# Nanobody variants against a DUF6881 domain-containing protein

The target was a DUF6881 domain-containing protein from the Rhizobium/Agrobacterium group.

Target sequence: MRYVRVIWKINKPQHPVEILTEIDESNMETRKVHIFPDAHRERADAQKHEADTELSYEPFPSIDQINEDPQFVASNMSKDEFEREWNAS

Starting nanobody, numbered sequentially along the chain: EVQLVESGGGLVQAGGSLRLFCAASGFTFSDYDMAWLRQAPGKRREWVAYINNDGDTFYADSVRDRFTISRDNAKNTVSLQMNSLKPEDTAIYFCAAAYASYRAIHFGIRGLDHWGQGTQVTVSS

A model of the two together, with the target as the first chain:
């Protein structure tokens, strides 16, 4: 498992500003957290999702490939930080 | 039938300007984000500019302050104004579209649902 933080360079209430993703060895998303400007969180895994947040069915690209898109800034994050955000209120 | 048709490419001297147009049909244009990407000979396709369905714009660092993306939802068009052109801007320029959804965010160029055939831009020194 690897964990990636993506900052979305946008600041609108209906858009997440951070996207935290857990990715398996096949480069498929397994858990996701959307963090919105008001700090509320929406989560998804393979079984269920909150509100409109869903897993992508596309293979997750490399951090370098994500960073080529002018909308985003991507970096690695730790499992422990992902778990804290996954469990936050 | 979905179509994206680019126009406005051509040969221009360094320092010159061009305006590219992309005409869209076969989908509800206002529900889509639009992008320009480019591919130089022997290189990977790269992002140039992005405009979401709300009109927010994003630019690759190499073109920031020189290129301007805009959209006209009434005419189903997206355009790219390219100023201060450099030989390094020589490429085939592609219009692309992605459904504007915040449910499943798809990273990378595989998240783009529709592509045009491209228009050639050549910048001579």
């Amino acid at each position: 498992m690897r964990y990636v933080r993506v900052i979305w360079k946008i600041n609108k209430p209906q858009h997440p500003v951070e996207i935290l993703t857990e990715i398996d060895e096949s480069n498929m998303e397994t858990r996701k957290v959307h963090i919105f400007p008001d700090a509320h969180r929406e989560r998804a895994d393979a079984q269920k999702h909150e509100a409109d947040t869903e897993l992508s069915y596309e293979p997750f690209p490399s951090i370098d490939q994500i960073n080529e898109d002018p909308q985003f800034v991507a970096s690695n994050m730790s499992k422990d930080e992902f778990e804290r955000e996954w469990n936050a209120s | 039938e979905v179509q994206l048709v680019e126009s406005g490419g051509g040969l221009v001297q360094a320092g010159g300007s061009l305006r590219l147009f992309c005409a869209a049909s076969g989908f509800t244009f206002s529900d889509y984000d639009m992008a320009w990407l480019r591919q130089a000979p022997g290189k990977r396709r790269e992002w140039v500019a992005y405009i979401n369905n709300d009109g927010d714009t994003f630019y690759a660092d190499s073109v920031r302050d020189r290129f301007t993306i805009s959209r006209d939802n009434a005419k189903n068009t997206v355009s790219l104004q390219m100023n201060s052109l450099k030989p390094e801007d020589t490429a085939i320029y592609f219009c692309a579209a992605a459904y504007a959804s915040y449910r499943a965010i798809h990273f990378g160029i595989r998240g783009l649902d529709h592509w045009g055939q491209g228009t050639q831009v050549t910048v001579s020194s």

All structures and outcomes below were predicted by computation, and none was measured in an experiment.

## 1. F58->D and R103->Y

With the starting nanobody as the parent, F58->D in CDR2 and R103->Y in CDR3 were strongly disfavored by the calculation. F58 had rested against target K9, I10, P70 and Q71, while R103 had formed a salt bridge with target D52. The variant could not be placed reliably, plausibly because it gave up both an aromatic surface and a complementary charge.

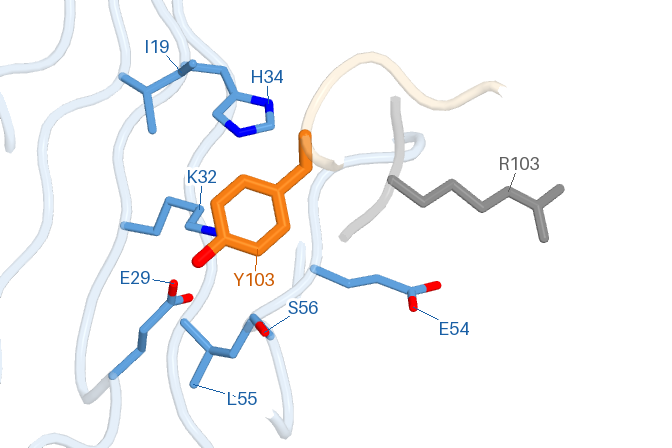
R103->Y is overlaid on the parent's pose near target K32, H34 and E54, with the old side chain gray, the new one orange and target residues blue. In every panel, a dashed line is a polar contact in that particular model; the text counts only contacts that most of the models share.

## 2. Y102->Q and G108->M

The CDR3 mutations Y102->Q and G108->M were predicted to impair binding severely. Y102 had contacted target W8 and hydrogen-bonded to H15, whereas G108 had only grazed target P61. No dependable complex emerged. Glutamine lacks a ring to set against aromatic neighbors, and methionine needs more room than glycine, so either could have contributed.

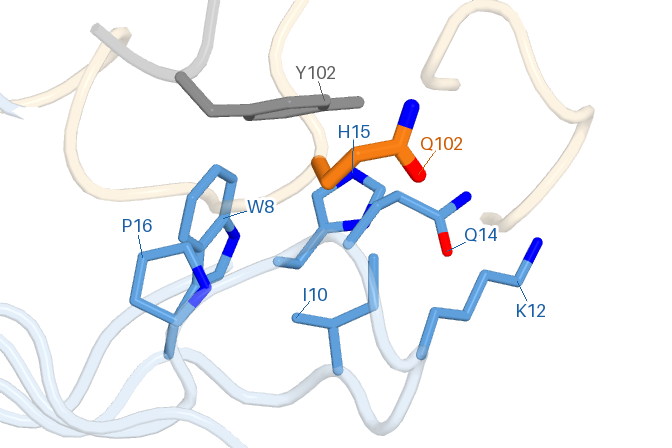
Y102->Q is overlaid on the parent's pose beside target W8, H15 and P16.

## 3. Y50->E and Y59->F

Predicted affinity was lower with Y50->E and Y59->F in CDR2. Y50 had leaned on target Q71. E50 hydrogen-bonded to that residue but also approached target D69, where like charges probably repelled. Position 59 brushed target P70 with either ring. The binder shifted, and its Y102 lost contact with target W8 and H15.

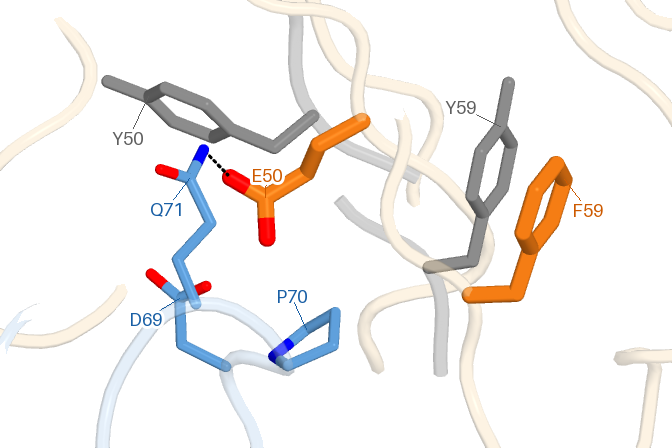
Y50->E and Y59->F are shown with target D69, P70 and Q71.

## 4. A98->R and R110->K

Together, A98->R and R110->K in CDR3 were predicted to improve binding, and this variant became the parent. The new side chains made only glancing contacts, R98 with target W8 and K110 with target E58. Binder Y102, however, gained packing against target P16, F36 and D52 while losing its hydrogen bond to H15. The benefit may therefore have come indirectly, through a better-seated loop.

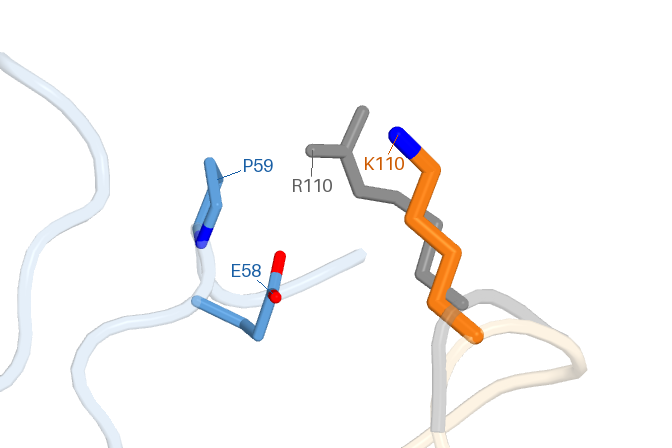
R110->K is shown beside target E58 and P59.

## 5. R98->Y and A104->Y

Introducing R98->Y and A104->Y into CDR3 gave much lower predicted affinity. In the parent, R98 had skimmed target W8, and A104 had lain at the edge of target E54 and L55. Bulky rings may have disturbed the loop, but without a reliable pose the cause remained uncertain.

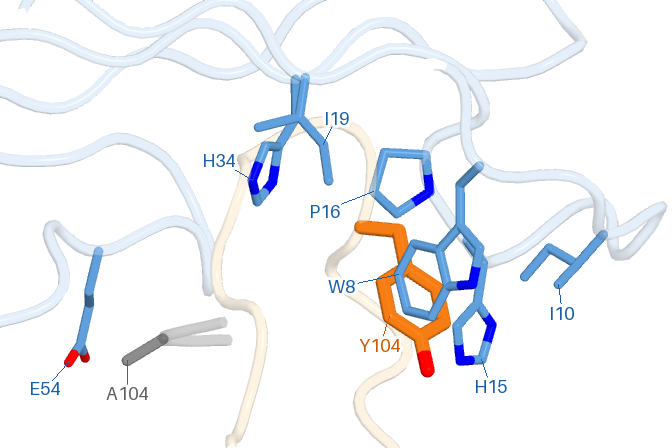
A104->Y is overlaid on the parent's pose among target W8, H15, P16 and I19.

## 6. S101->G and H106->R

The calculation favored S101->G with H106->R, and both CDR3 mutations were carried forward. H106 had contacted target S56, Y57 and E58; R106 kept only E58, an acidic neighbor suited to its charge. G101 came lightly against target W8 and H15.

Elsewhere, binder Y50 gained a hydrogen bond to target Q71, the binder's A100 backbone gained one to target H15, and binder R98 settled against target W8. Binder R103 lost its backbone hydrogen bond to target E54. Glycine's flexibility might have allowed this rearrangement, although neither mutation was tested alone.

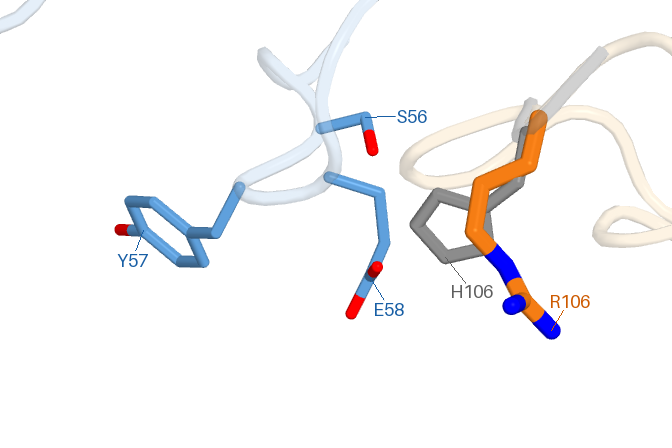
H106->R is shown with target S56, Y57 and E58.

## 7. Y99->R and K110->R

Predicted affinity was essentially unchanged by Y99->R and K110->R in CDR3, so the parent was retained. Neither position held a steady target contact before or after. Binder D54 gained a salt bridge to target K12, perhaps offsetting the contacts that binder R98 and A100 lost with target W8 and H15.

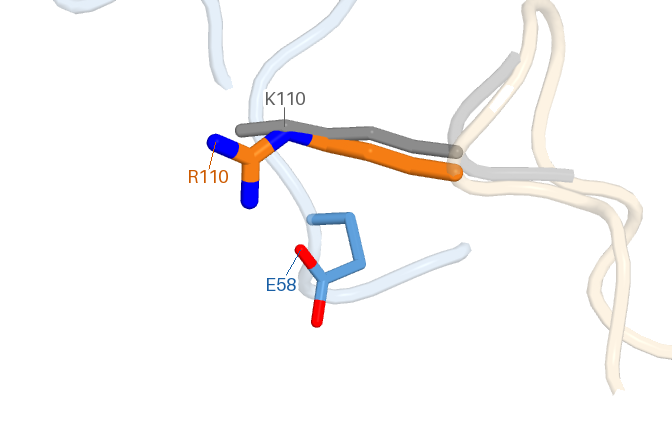
K110->R is shown near target E58.

## 8. N52->D and A104->Y

Combining N52->D in CDR2 with A104->Y in CDR3 was predicted to impair binding. D52 turned a packing contact with target K12 into a salt bridge, and Y104 reached target W8, H15, P16 and I19. Yet the pose shifted, and binder Y50 and N53 lost their hydrogen bonds to target Q71 and K12. Attractive local contacts apparently did not compensate for the wider rearrangement.

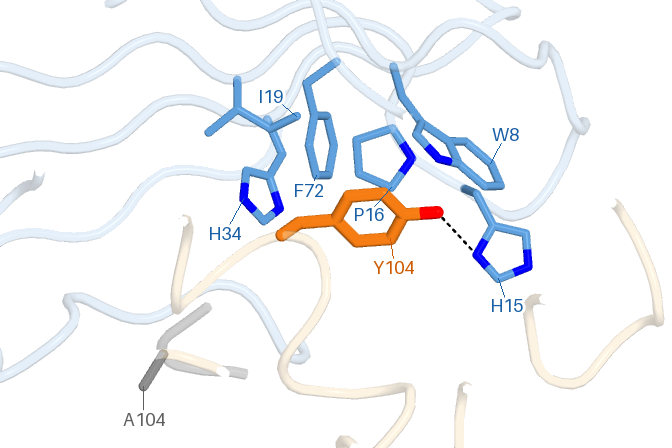
A104->Y is shown near target W8, H15, P16 and I19, with the parent overlaid on the variant's pose.

## 9. G101->Y and A104->K

The CDR3 pair G101->Y and A104->K was heavily disfavored by the calculation. K104 formed a salt bridge with target E54, but Y101 found no lasting partner. Binder Y50 and N53 again lost their hydrogen bonds, and binder R98 left target W8. Enlarging these small residues may have cost more in loop shape than charge pairing returned.

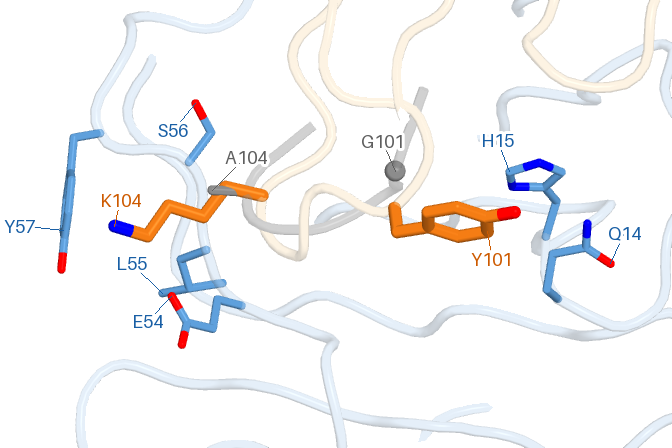
A104->K and G101->Y are shown with target Q14, H15, E54 and S56.

## 10. F58->Y and G101->S

With F58->Y in CDR2 and the CDR3 reversion G101->S, predicted affinity was far lower. Y58 hydrogen-bonded to the backbone of target K9 but lost phenylalanine's contact with I10, while S101 made no steady contact. Binder Y50, N53 and R98 lost the same interactions as in the previous variant. That hinted at a role for glycine at 101, without excluding a cost from the new hydroxyl at 58.

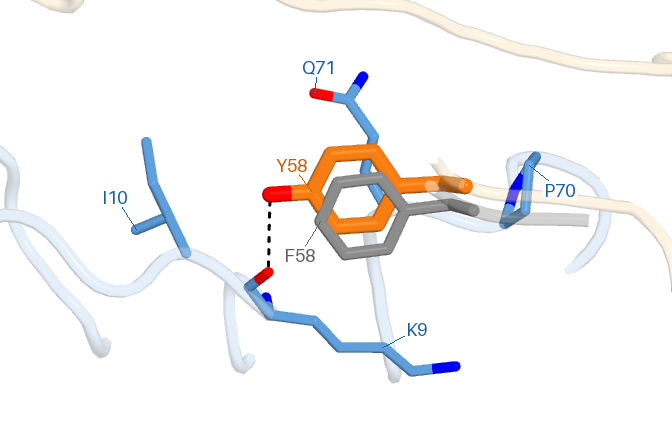
F58->Y is shown against target K9, I10, P70 and Q71.

## 11. I105->L and F107->N

A large loss of binding was predicted for I105->L with F107->N in CDR3. I105 had lain against target W8 and I19, and F107 had occupied a hydrophobic patch formed by target V6, I19, F60, P61, I66 and F72. The variant had no trustworthy pose. Small, polar asparagine probably suited that patch poorly, though leucine's different branching could also have mattered.

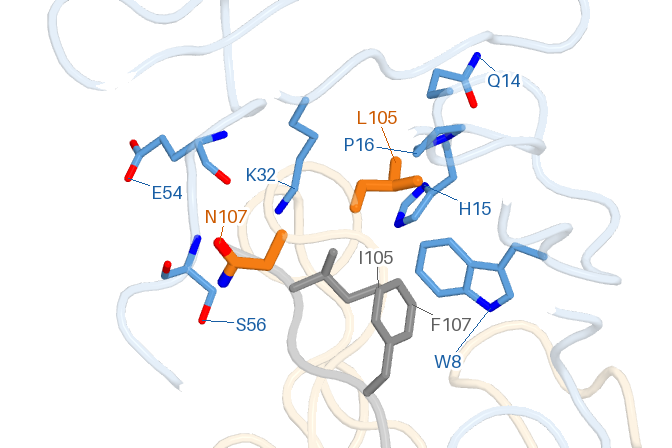
F107->N and I105->L are overlaid on the parent's pose, with target W8, H15, K32 and E54 drawn.

## 12. Y102->G and F107->H

The calculation strongly disfavored Y102->G and F107->H in CDR3. The parent's Y102 had spread across target W8, H15, P16, H34, F36, D52 and T53 and hydrogen-bonded to E42; glycine kept none of this. H107 stayed in the hydrophobic patch but no longer reached target V6 or I19. Both changes reduced nonpolar packing, a likely source of the penalty.

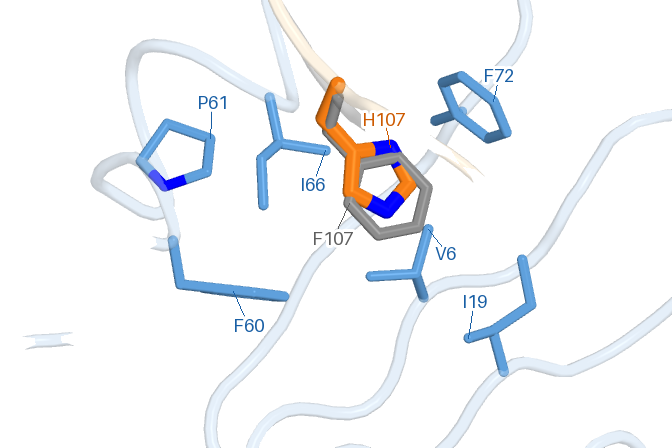
F107->H is shown among target V6, I19, F60, P61, I66 and F72.

## 13. N53->S and A104->N

Predicted affinity was lower after N53->S in CDR2 and A104->N in CDR3. S53 preserved the hydrogen bond to target K12, and N104 sat more firmly against target S56 than alanine had. Binder Y102 lost contact with target T53, but these modest differences did not clearly explain the result.

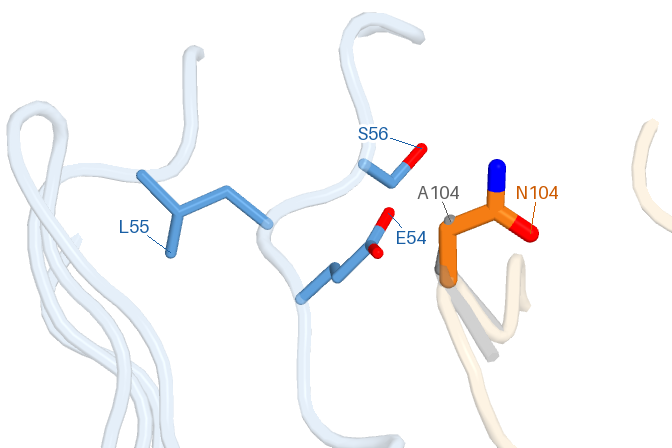
A104->N is shown beside target E54, L55 and S56.

## 14. D56->S and A104->P

D56->S in CDR2 and A104->P in CDR3 were predicted to impair binding greatly. Neither position had much direct contact before or after, yet binder Y102 came away from target W8 and H15. Proline restricts the backbone and may have distorted CDR3, although its effect could not be separated from that of serine.

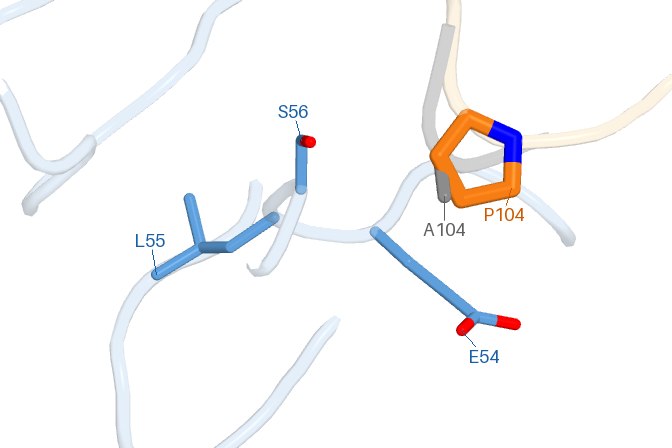
A104->P is shown near target E54, L55 and S56.

## 15. Y50->L and F107->T

The variant carrying Y50->L in CDR2 and F107->T in CDR3 had much lower predicted affinity. No convincing binding geometry was found. Leucine could not reproduce Y50's hydrogen bond to target Q71, and threonine was presumably too short and polar to cover the hydrophobic patch.

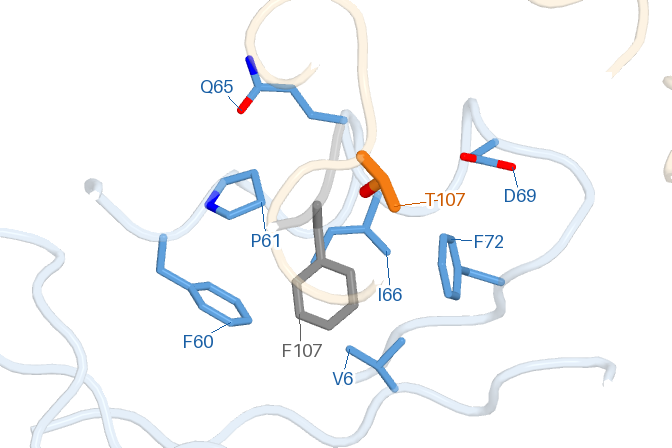
F107->T is shown with target V6, F60, P61, I66 and F72.

## 16. Y102->R and R103->S

The neighboring CDR3 mutations Y102->R and R103->S were sharply disfavored by the calculation. R102 formed a salt bridge with target E42 but lacked tyrosine's contacts with W8 and H34, among others. S103 gave up the salt bridges to target D52 and E54. Moving the positive charge along the loop seemed a poor substitute for having a ring and a charge side by side.

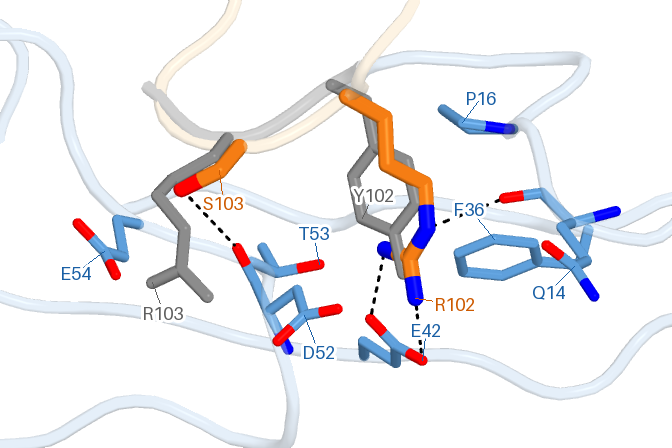
Y102->R and R103->S are shown with target P16, F36, E42, D52 and E54.

## 17. D54->W and Y99->R

Predicted affinity was higher with D54->W in CDR2 and Y99->R in CDR3, making this variant the parent. Where D54 had contacted only target K12, W54 also covered I10 and H15. Binder D56 gained a salt bridge to target K12, while binder N53, R98 and A100 lost interactions. R99 had no steady target contact, as in variant 7. The broad tryptophan ring offered a plausible explanation, but no variant isolated it, so the gain belonged to the pair.

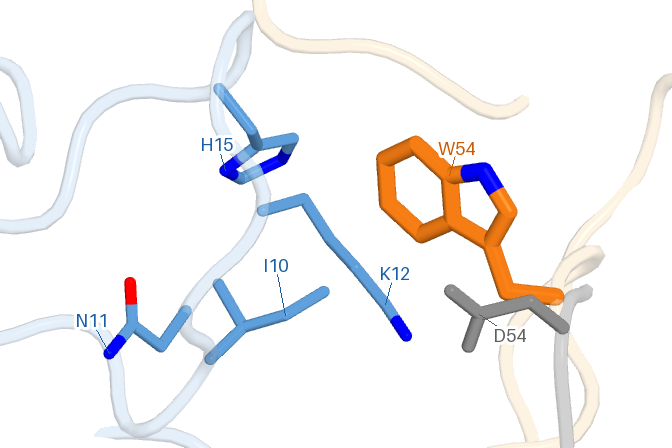
D54->W is shown against target I10, N11, K12 and H15.

## 18. D56->S and G108->Y

Pairing D56->S in CDR2 with G108->Y in CDR3 was predicted to impair binding severely, and the parent was kept. D56 had been paired with target K12, while G108 had made no steady contact. The complex could not be modelled with confidence; the lost charge, added bulk beside binder F107, or both may have been responsible.

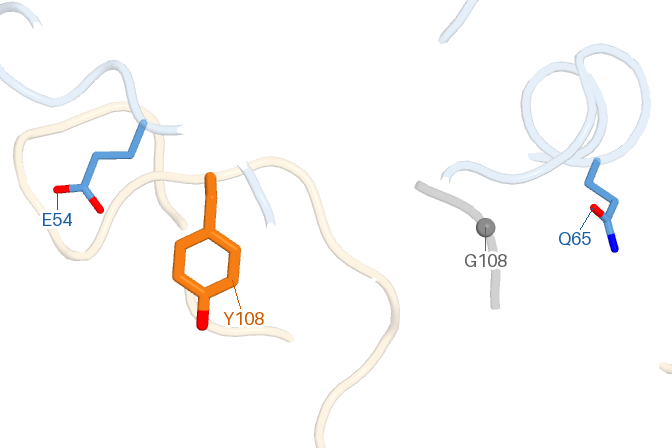
G108->Y is overlaid on the parent's pose near target E54 and Q65.

## What the predictions favored

Variant 17 was the best design overall, with a confidently modelled interface and much higher predicted affinity than the start. It carried D54->W, A98->R, Y99->R, S101->G, H106->R and R110->K.

Final sequence: EVQLVESGGGLVQAGGSLRLFCAASGFTFSDYDMAWLRQAPGKRREWVAYINNWGDTFYADSVRDRFTISRDNAKNTVSLQMNSLKPEDTAIYFCAARRAGYRAIRFGIKGLDHWGQGTQVTVSS

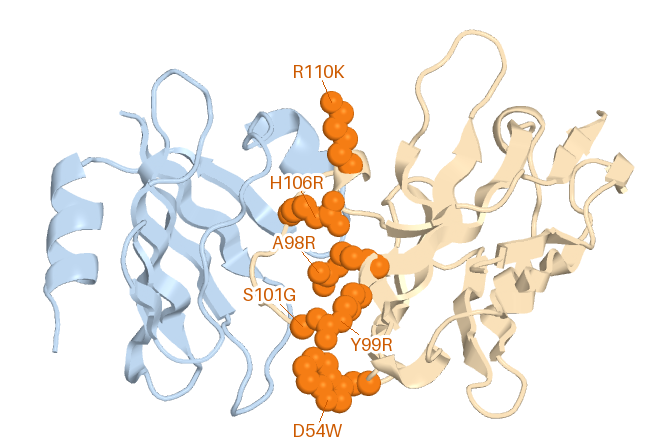
The final complex is shown with the target pale blue, the binder pale orange and side chains that differ from the start as orange spheres.

Because mutations came in pairs, preferences at single positions remained inferences. In CDR3, the predictions favored phenylalanine at 107 for the hydrophobic patch around target F60 and F72, and tyrosine at 102 to meet target W8 and F36 while hydrogen-bonding to E42. Binder I105 added nonpolar contact with target W8, and arginines at 103 and 106 faced the target's acidic D52, E54 and E58.

In CDR2, the favored design placed aromatic Y50, W54 and F58 against the target loops around K9 to H15 and P70 to Q71, with acidic binder D56 opposite target K12. Framework R44 and W47, never varied, supplied charge pairing and packing around target E68.

The predictions argued against smaller or more polar replacements for the binder's interface aromatics, a negative charge at 50 near target D69, and larger residues in place of binder G101, A104 or G108. A new salt bridge or hydrogen bond was not enough by itself: the favored variants kept the main aromatic contacts, with small residues around them in CDR3.